Side-chain preferences of a nanobody designed against a liver fluke glycolipid transfer protein

The target was the glycolipid transfer protein of Opisthorchis viverrini. Its site comprised largely hydrophobic helical surfaces and adjoining polar loops. All structures and binding effects described here were computed rather than measured.

Target sequence: MEDALKVSNAVRDLNATHLRDMLQQEQTLHLSKKDSSGSVGLLWLKRTYEFLIRTLWHLSQSTSADSMYDIIIKAYDETLTKHHNRLMRHTFKLILHSLPKRSAFIKKLAYDHDGCERQVLSGAANCVKMLQPIVAKLNELLLEFQLEDIS

Starting nanobody: QVQLQESGGGLVQAGGSLRLSCAASERLDSFLLMGWFRQAPGREREFLAQIIIRLGITYYAESVKDRTTISRDNAKNTVYLEMNNLNADDTGIYFCAANRNLLGSPNGQFNYWGQGTQVTVSS

A model of the two together, with the target as the first chain:
């Protein structure tokens, strides 16, 4: 979670003007669709954050009846599944089955302190609030350059 | 600058076995996944096997699962592919591949690739 918060802060601080210049330059040079391009990198970064936002949202709304698998698979199905082939989907699900119990996961988010579930869930909801406008801007930019699917 | 170097290819008799090595330029536990692919002339690259490095969980393509083993040696930063009972259809270039996260490029889950090593299975 700490790394996710660091990433969310960096994305919020991104200079949209510089990103637009990069996207325009790559489009002009016909590089936008190359796997090594900044355009493809930005597309997948944005898709990662869409998944993170949905994960944090479902965590924030979860109870002790929910497993981490249940929480994360919902987020995955809403965001990344449509961009993954069968092998990637299978691999992702295998990894999800190895996740710790929800209580252990929440304890790690609380820096190994006990009794912090309400604060962790509230913090997750606050992270969603902070991340959503940043991701929305990234998505709008990628759509402008025809890099993301509208579907 | 991740580098993956395959070795152990060459000419093998039908019915024989191969053991390929993939040496990584950094610690294996810096990767989420490593795997093996192959490509016959004029065909698309075919998945063979993968391993989730930190979990040791393996997965194999159905066509080869009964005669193939992927394994790792963390101390040597090396992943191996063993395949038995080879036939002519196993001829091709074998590639080692790796990925640090599940979100790889649109073309697949692996975004680091070795140069490949030729395996030729004779009659």
């Amino acid at each position: 979670m700490e790394d996710a918060l660091k990433v969310s802060n960096a994305v919020r601080d991104l200079n949209a003007t510089h990103l637009r210049d990069m996207l325009q330059q790559e489009q002009t040079l016909h590089l936008s669709k190359k796997d090594s391009s900044g355009s493809v990198g930005l597309l997948w970064l944005k898709r990662t954050y869409e998944f993170l936002i949905r994960t944090l949202w479902h965590l924030s709304q979860s109870t002790s009846a929910d497993s981490m698998y249940d929480i994360i698979i919902k987020a995955y199905d809403e965001t990344l599944t449509k961009h993954h082939n069968r092998l990637m989907r299978h691999t992702f699900k295998l990894i999800l089955h190895s996740l710790p119990k929800r209580s252990a996961f929440i304890k790690k988010l609380a820096y190994d302190h006990d009794g912090c579930e309400r604060q962790v869930l509230s913090g997750a909801a606050n992270c969603v609030k902070m991340l959503q406008p940043i991701v929305a801007k990234l998505n709008e930019l990628l759509l402008e350059f025809q890099l993301e699917d509208i579907s | 600058q991740v580098q993956l170097q395959e070795s152990g290819g060459g000419l093998v008799q039908a019915g024989g076995s191969l053991r390929l090595s993939c040496a990584a330029s950094e610690r294996l536990d810096s990767f989420l996944l490593m795997g093996w692919f192959r490509q016959a002339p004029g065909r698309e690259r075919e998945f063979l096997a993968q391993i989730i490095i930190r979990l040791g969980i393996t997965y194999y393509a159905e066509s080869v699962k009964d005669r193939t083993t992927i394994s790792r040696d963390n101390a040597k930063n090396t992943v191996y592919l063993e395949m038995n009972n080879l036939n002519a259809d196993d001829t091709g270039i074998y590639f080692c591949a790796a990925n640090r996260n599940l979100l790889g490029s649109p073309n697949g889950q692996f975004n680091y690739w070795g140069q490949g090593t030729q395996v030729t299975v004779s009659s």

Numbering is sequential along each chain. Initially, the binder's CDR1 and CDR2 covered target Leu87 to Ser98, while CDR3 extended to target Asp35, Trp44 and Thr48. Each design modified the incumbent, the best so far. Substituted residues are always the binder's, and the partners they touch are the target's.

The first design was Leu33Val + Gly104Asn; Leu33 had rested against Thr91, and Gly104 had grazed Trp44. According to the structural model, binding was essentially unaffected, and the incumbent remained. Val33 lost steady contact, while Asn104 only brushed Trp44 and Thr48, apparently adding little.

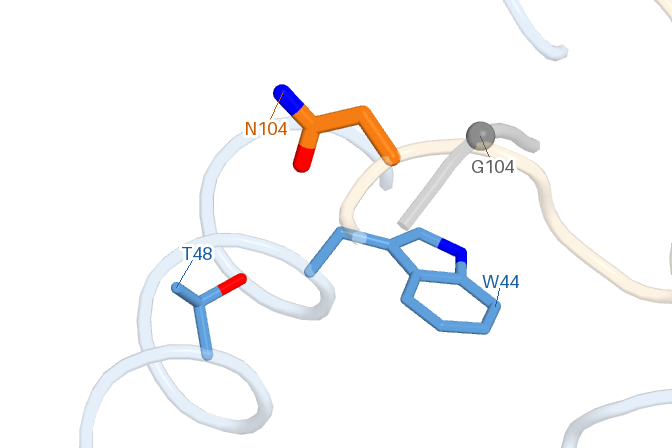
Gly104Asn beside target Trp44 and Thr48, with the old residue gray, the new orange and the target's blue. The close-ups each come from a single predicted structure, whose polar contacts are dashed; the description keeps to bonds found in a majority of the models.

Gly104Tyr + Ser105Val replaced CDR3 residues that both lightly touched Trp44. This binder was a stronger predicted hit and became the incumbent. Tyr104 lay against Val40 and Trp44 and hydrogen-bonded to Asp3 and the Asp35 backbone, while Val105 met Trp44 and Met88. Together they probably covered underused hydrophobic surface.

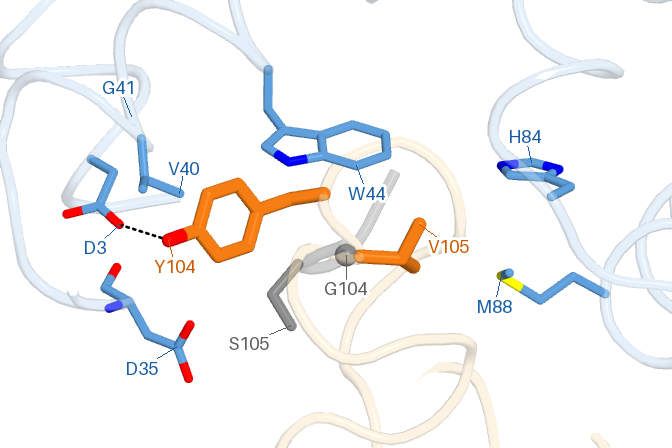
Gly104Tyr + Ser105Val with target Asp3, Asp35, Val40, Trp44 and Met88.

Leu103Phe + Asn107Arg + Gln109Glu followed. Leu103 had contacted Thr48 and Phe51, Asn107 had hydrogen-bonded to Asp35, and Gln109 had engaged Leu87, Met88 and Thr91. The combination strengthened predicted binding and was carried forward. Phe103 also reached Leu80, Arg107 formed a salt bridge with Asp35, and Glu109 largely disengaged. Aromatic packing, charge pairing or both may have outweighed that loss.

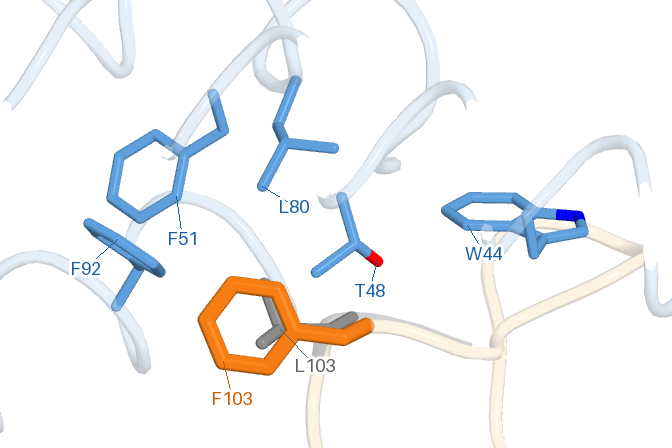
Leu103Phe among target Thr48, Phe51 and Leu80.

Leu33Ala shortened the CDR1 side chain resting against Thr91. In the model, it greatly decreased binding, and it was discarded. No reliable binding arrangement emerged. Because valine had lost the same contact without evident cost, alanine may have been too small to support the surrounding binder loops.

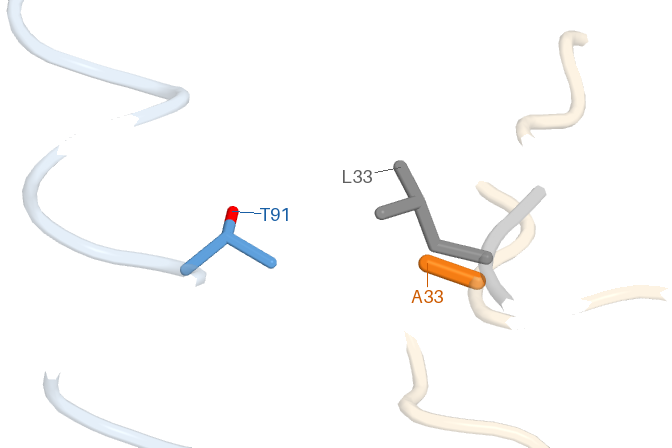
Leu33Ala beside target Thr91.

In Leu55Phe + Tyr59Val + Gly108Glu + Phe110Ile, Leu55 had touched Ile95 and Ser98; Tyr59, Leu87 and His90; Gly108, Asn85; and Phe110, Leu87 and Met88. The result was a far weaker predicted hit than the incumbent. It could not be placed with confidence, leaving the responsible substitution unidentified.

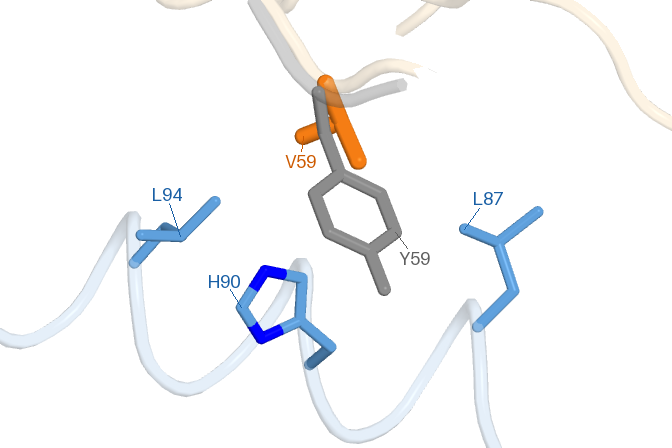
Tyr59Val with target Leu87, His90 and Leu94.

Leu33Tyr + Leu102Gly + Pro106Gly + Arg107Ile came next. Leu33 had met Thr91, Pro106 Asp35 and Val40, and Arg107 Asp35, while Leu102 had nestled against Met88, Thr91 and Phe92, its backbone hydrogen-bonded to His84. The set sharply weakened predicted binding and gave no dependable complex. Removing a hydrophobic anchor and a salt bridge plausibly contributed.

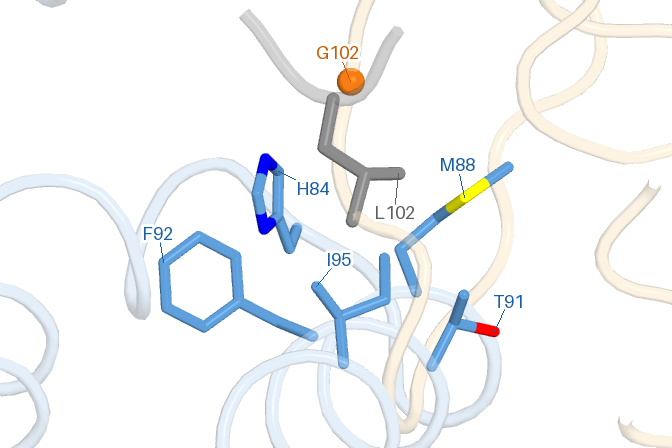
Leu102Gly, laid onto the earlier pose, with target His84, Met88, Thr91 and Phe92.

Leu32Trp + Leu55Gly + Tyr59Trp altered both leucines touching Ile95 and the tyrosine against Leu87 and His90. Modelled binding decreased greatly. Trp59 kept the tyrosine's partners, but Trp32 and Gly55 made no lasting contact, suggesting that the lost leucine packing mattered.

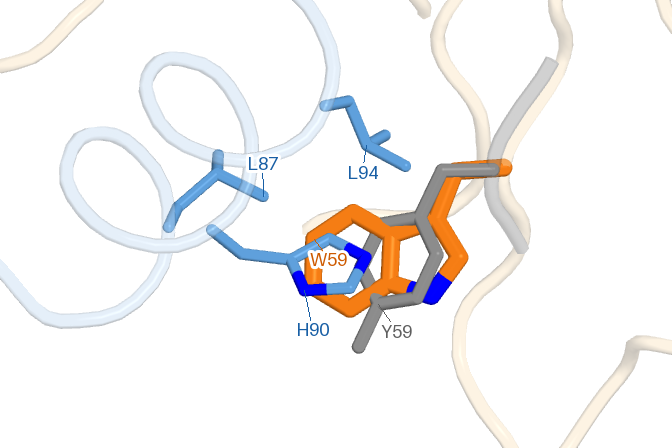
Tyr59Trp with target Leu87, His90 and Leu94.

Phe110Val removed a CDR3 ring lying against Leu87 and Met88. This binder was a weaker computed hit than the incumbent. Valine, probably too short, held neither partner, and some CDR2 packing also disappeared.

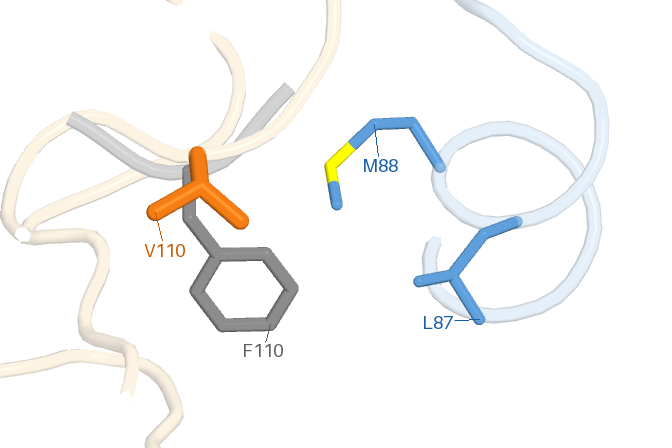
Phe110Val beside target Leu87 and Met88.

Ile52Pro + Leu55Val + Ile57Val + Gly108His changed CDR2 residues facing Thr91, Leu94, Ile95 and Ser98, and a glycine whose backbone hydrogen-bonded to Asn85. It severely weakened predicted binding, leaving no trustworthy pose. Introducing proline or removing glycine could have distorted the loops, since both restrict backbone geometry.

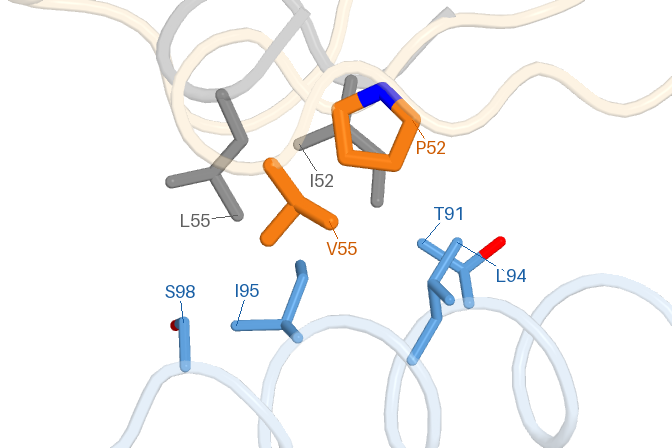
Ile52Pro + Leu55Val with target Thr91, Leu94, Ile95 and Ser98.

Gln50Tyr replaced a CDR2 residue that touched Leu87 and hydrogen-bonded to Thr91. According to the model, it increased binding, and this design became the incumbent. Tyr50 retained those interactions, added packing against Thr91 and Leu94, and hydrogen-bonded to the Thr91 backbone. A hydroxyl-bearing ring seemed well suited to a threonine flanked by leucines.

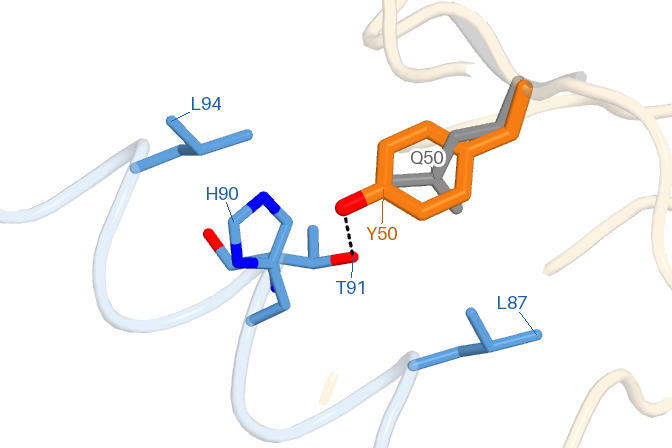
Gln50Tyr with target Leu87, His90, Thr91 and Leu94.

In Tyr50Gln + Phe103Leu + Val105Pro + Arg107Asn, three reversions affected contacts around Thr91, Leu80 and Asp35, while Val105 had touched Trp44, His84 and Met88. The binder was a much weaker predicted hit. Gln50 kept only hydrogen bonding to Thr91, Leu103 missed Leu80, Pro105 disengaged and the salt bridge vanished. These losses probably accumulated.

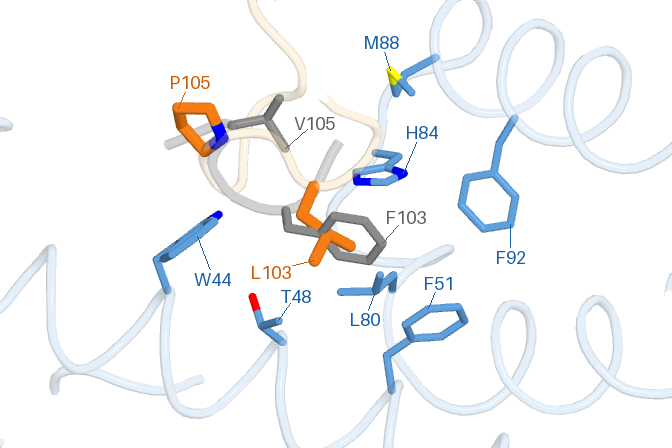
Phe103Leu + Val105Pro with target Trp44, Thr48, Phe51 and Leu80.

Leu33Val + Tyr50Gln + Phe103Leu + Val105Asn spared binder Arg107 but changed side chains against Thr91, Leu80 and Trp44. It greatly weakened computed binding. Val33 and Gln50 lost their packing, Leu103 missed Leu80, and Asn105 retained only Trp44. Keeping the arginine apparently could not offset the reduced hydrophobic coverage.

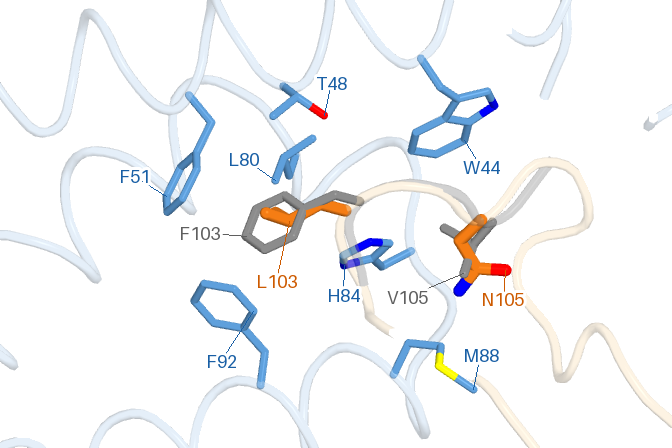
Phe103Leu + Val105Asn with target Trp44, Leu80, His84 and Met88.

Glu109Gln neutralized a residue skimming Asn85 and Met88. The model showed binding about unaffected, so glutamate stayed. Glutamine made the same faint contacts, suggesting that this charge mattered little and that the earlier gain came from binder position 103, 107 or both.

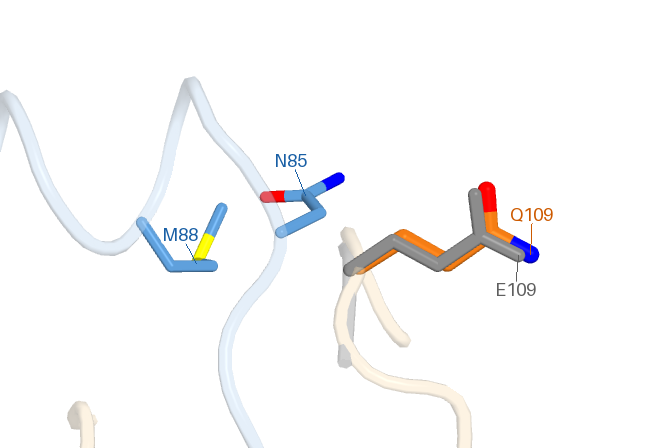
Glu109Gln beside target Asn85 and Met88.

Leu102Val + Phe110Met changed two residues against Met88, the leucine also meeting Thr91 and Phe92. This was a weaker predicted hit than the incumbent. Val102 preserved the backbone bond to His84 but lost Thr91, and Met110 merely grazed Leu87. Reduced reach at position 102 was a possible cause, though it was not isolated.

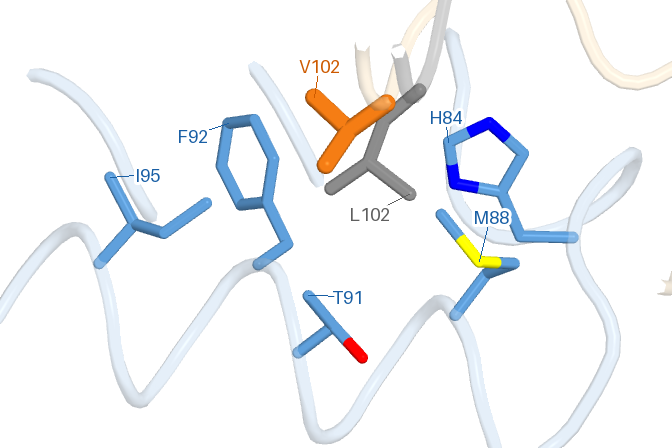
Leu102Val with target His84, Met88, Thr91 and Phe92.

Leu33Trp + Tyr59Asn + Leu102Thr replaced both leucines touching Thr91 and the ring against Leu87 and His90. It markedly weakened predicted binding. The binder adopted another pose, with Trp33 against Leu143 and Ile150, Asn59 at Leu143 and Gln146, and Thr102 disengaged. Added bulk and polarity may have spoiled the original fit.

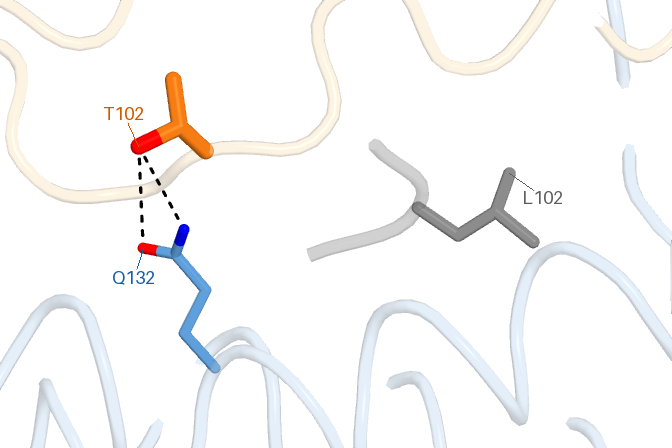
Leu102Thr near target Gln132, with the old binder laid onto the new pose.

In Leu32Phe + Gly108Ile + Phe110Met, the original residues had contacted Ile95, Asn85 and Met88, respectively. Modelled binding fell steeply. Phe32 touched Thr91 and Ile95, but Ile108 lost the backbone bonds to Asn85 and Met110 only brushed Leu87, perhaps reflecting a disturbed CDR3.

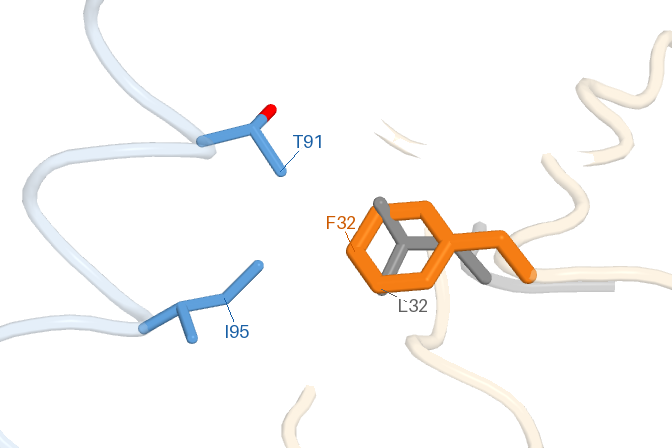
Leu32Phe beside target Thr91 and Ile95.

Leu33Asp + Leu55Ile + Leu102Tyr + Phe103Tyr altered hydrophobic residues whose partners included Thr91, Ile95, Phe92 and Phe51, respectively. The binder was a far weaker predicted hit, with no convincing placement. Burying a charge and new hydroxyl groups on this surface was probably unfavorable.

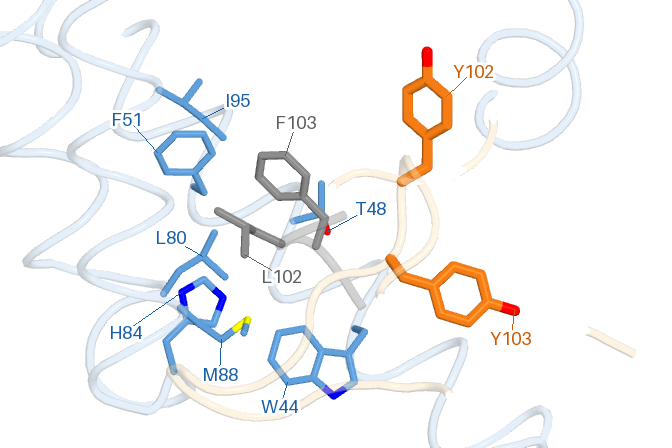
Leu102Tyr + Phe103Tyr, laid onto the earlier pose, with target Thr48, Phe51, Leu80 and Met88.

Asn99Leu + Asn101Ser + Glu109Gly + Phe110Tyr involved CDR3, where Phe110 had rested against Met88, Asn99 and Glu109 had grazed it, and Asn101 had no stable partner. The set strengthened predicted binding and was adopted. The new residues touched the target faintly at most, but binder Tyr104 gained Gly41 and binder Leu102 packed against His84, while some other packing was lost. Direct contacts did not explain the gain; the loop may have settled differently.

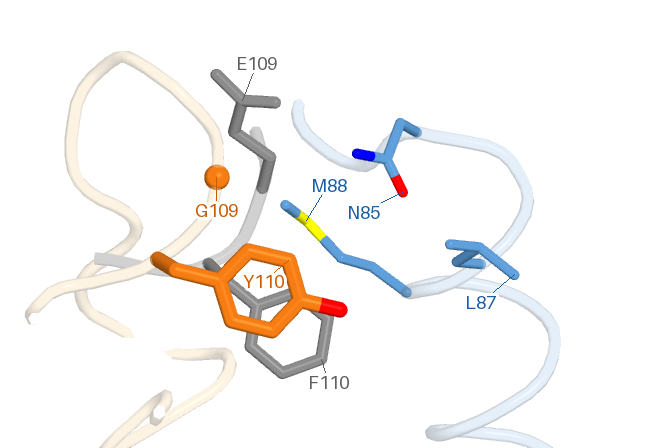
Phe110Tyr + Glu109Gly with target Asn85, Leu87 and Met88.

That design was the best overall, with a confidently modelled interface and far stronger predicted binding than the start. It carried Gln50Tyr + Asn99Leu + Asn101Ser + Leu103Phe + Gly104Tyr + Ser105Val + Asn107Arg + Gln109Gly + Phe110Tyr.

Final nanobody: QVQLQESGGGLVQAGGSLRLSCAASERLDSFLLMGWFRQAPGREREFLAYIIIRLGITYYAESVKDRTTISRDNAKNTVYLEMNNLNADDTGIYFCAALRSLFYVPRGGYNYWGQGTQVTVSS

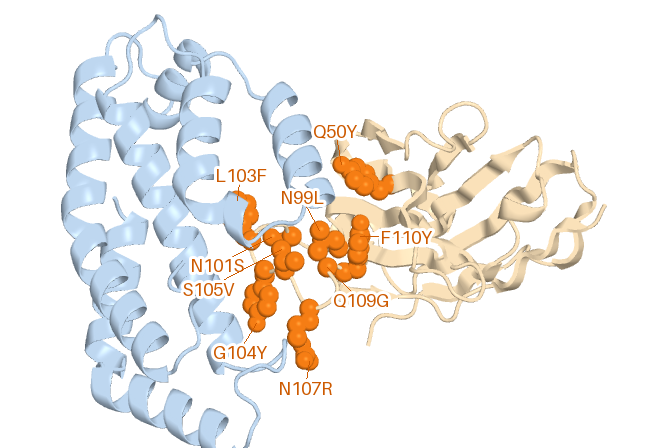
The final complex, with the target pale blue, the binder pale orange and side chains differing from the start as orange spheres.

The predictions favored a hydrophobic CDR3 core: Leu102 against target Met88, Thr91 and Phe92, Phe103 against Phe51 and Leu80, and Tyr104 and Val105 around Trp44. Beside it, binder Arg107 met target Asp35, ultimately through a backbone hydrogen bond. Along the target helix bearing Thr91, they favored an aromatic hydrogen-bonding residue, binder Tyr50, supported by aliphatic Leu32, Leu33, Ile52 and Leu55 and aromatic Tyr59. Binder position 109 tolerated variety, whereas position 110 appeared to prefer a ring. Alanine at 33 and valine at 110 were individually disfavored. On the less certain evidence of combined substitutions, so were replacing binder Gly108, shrinking the CDR2 side chains, and making position 102 smaller or more polar.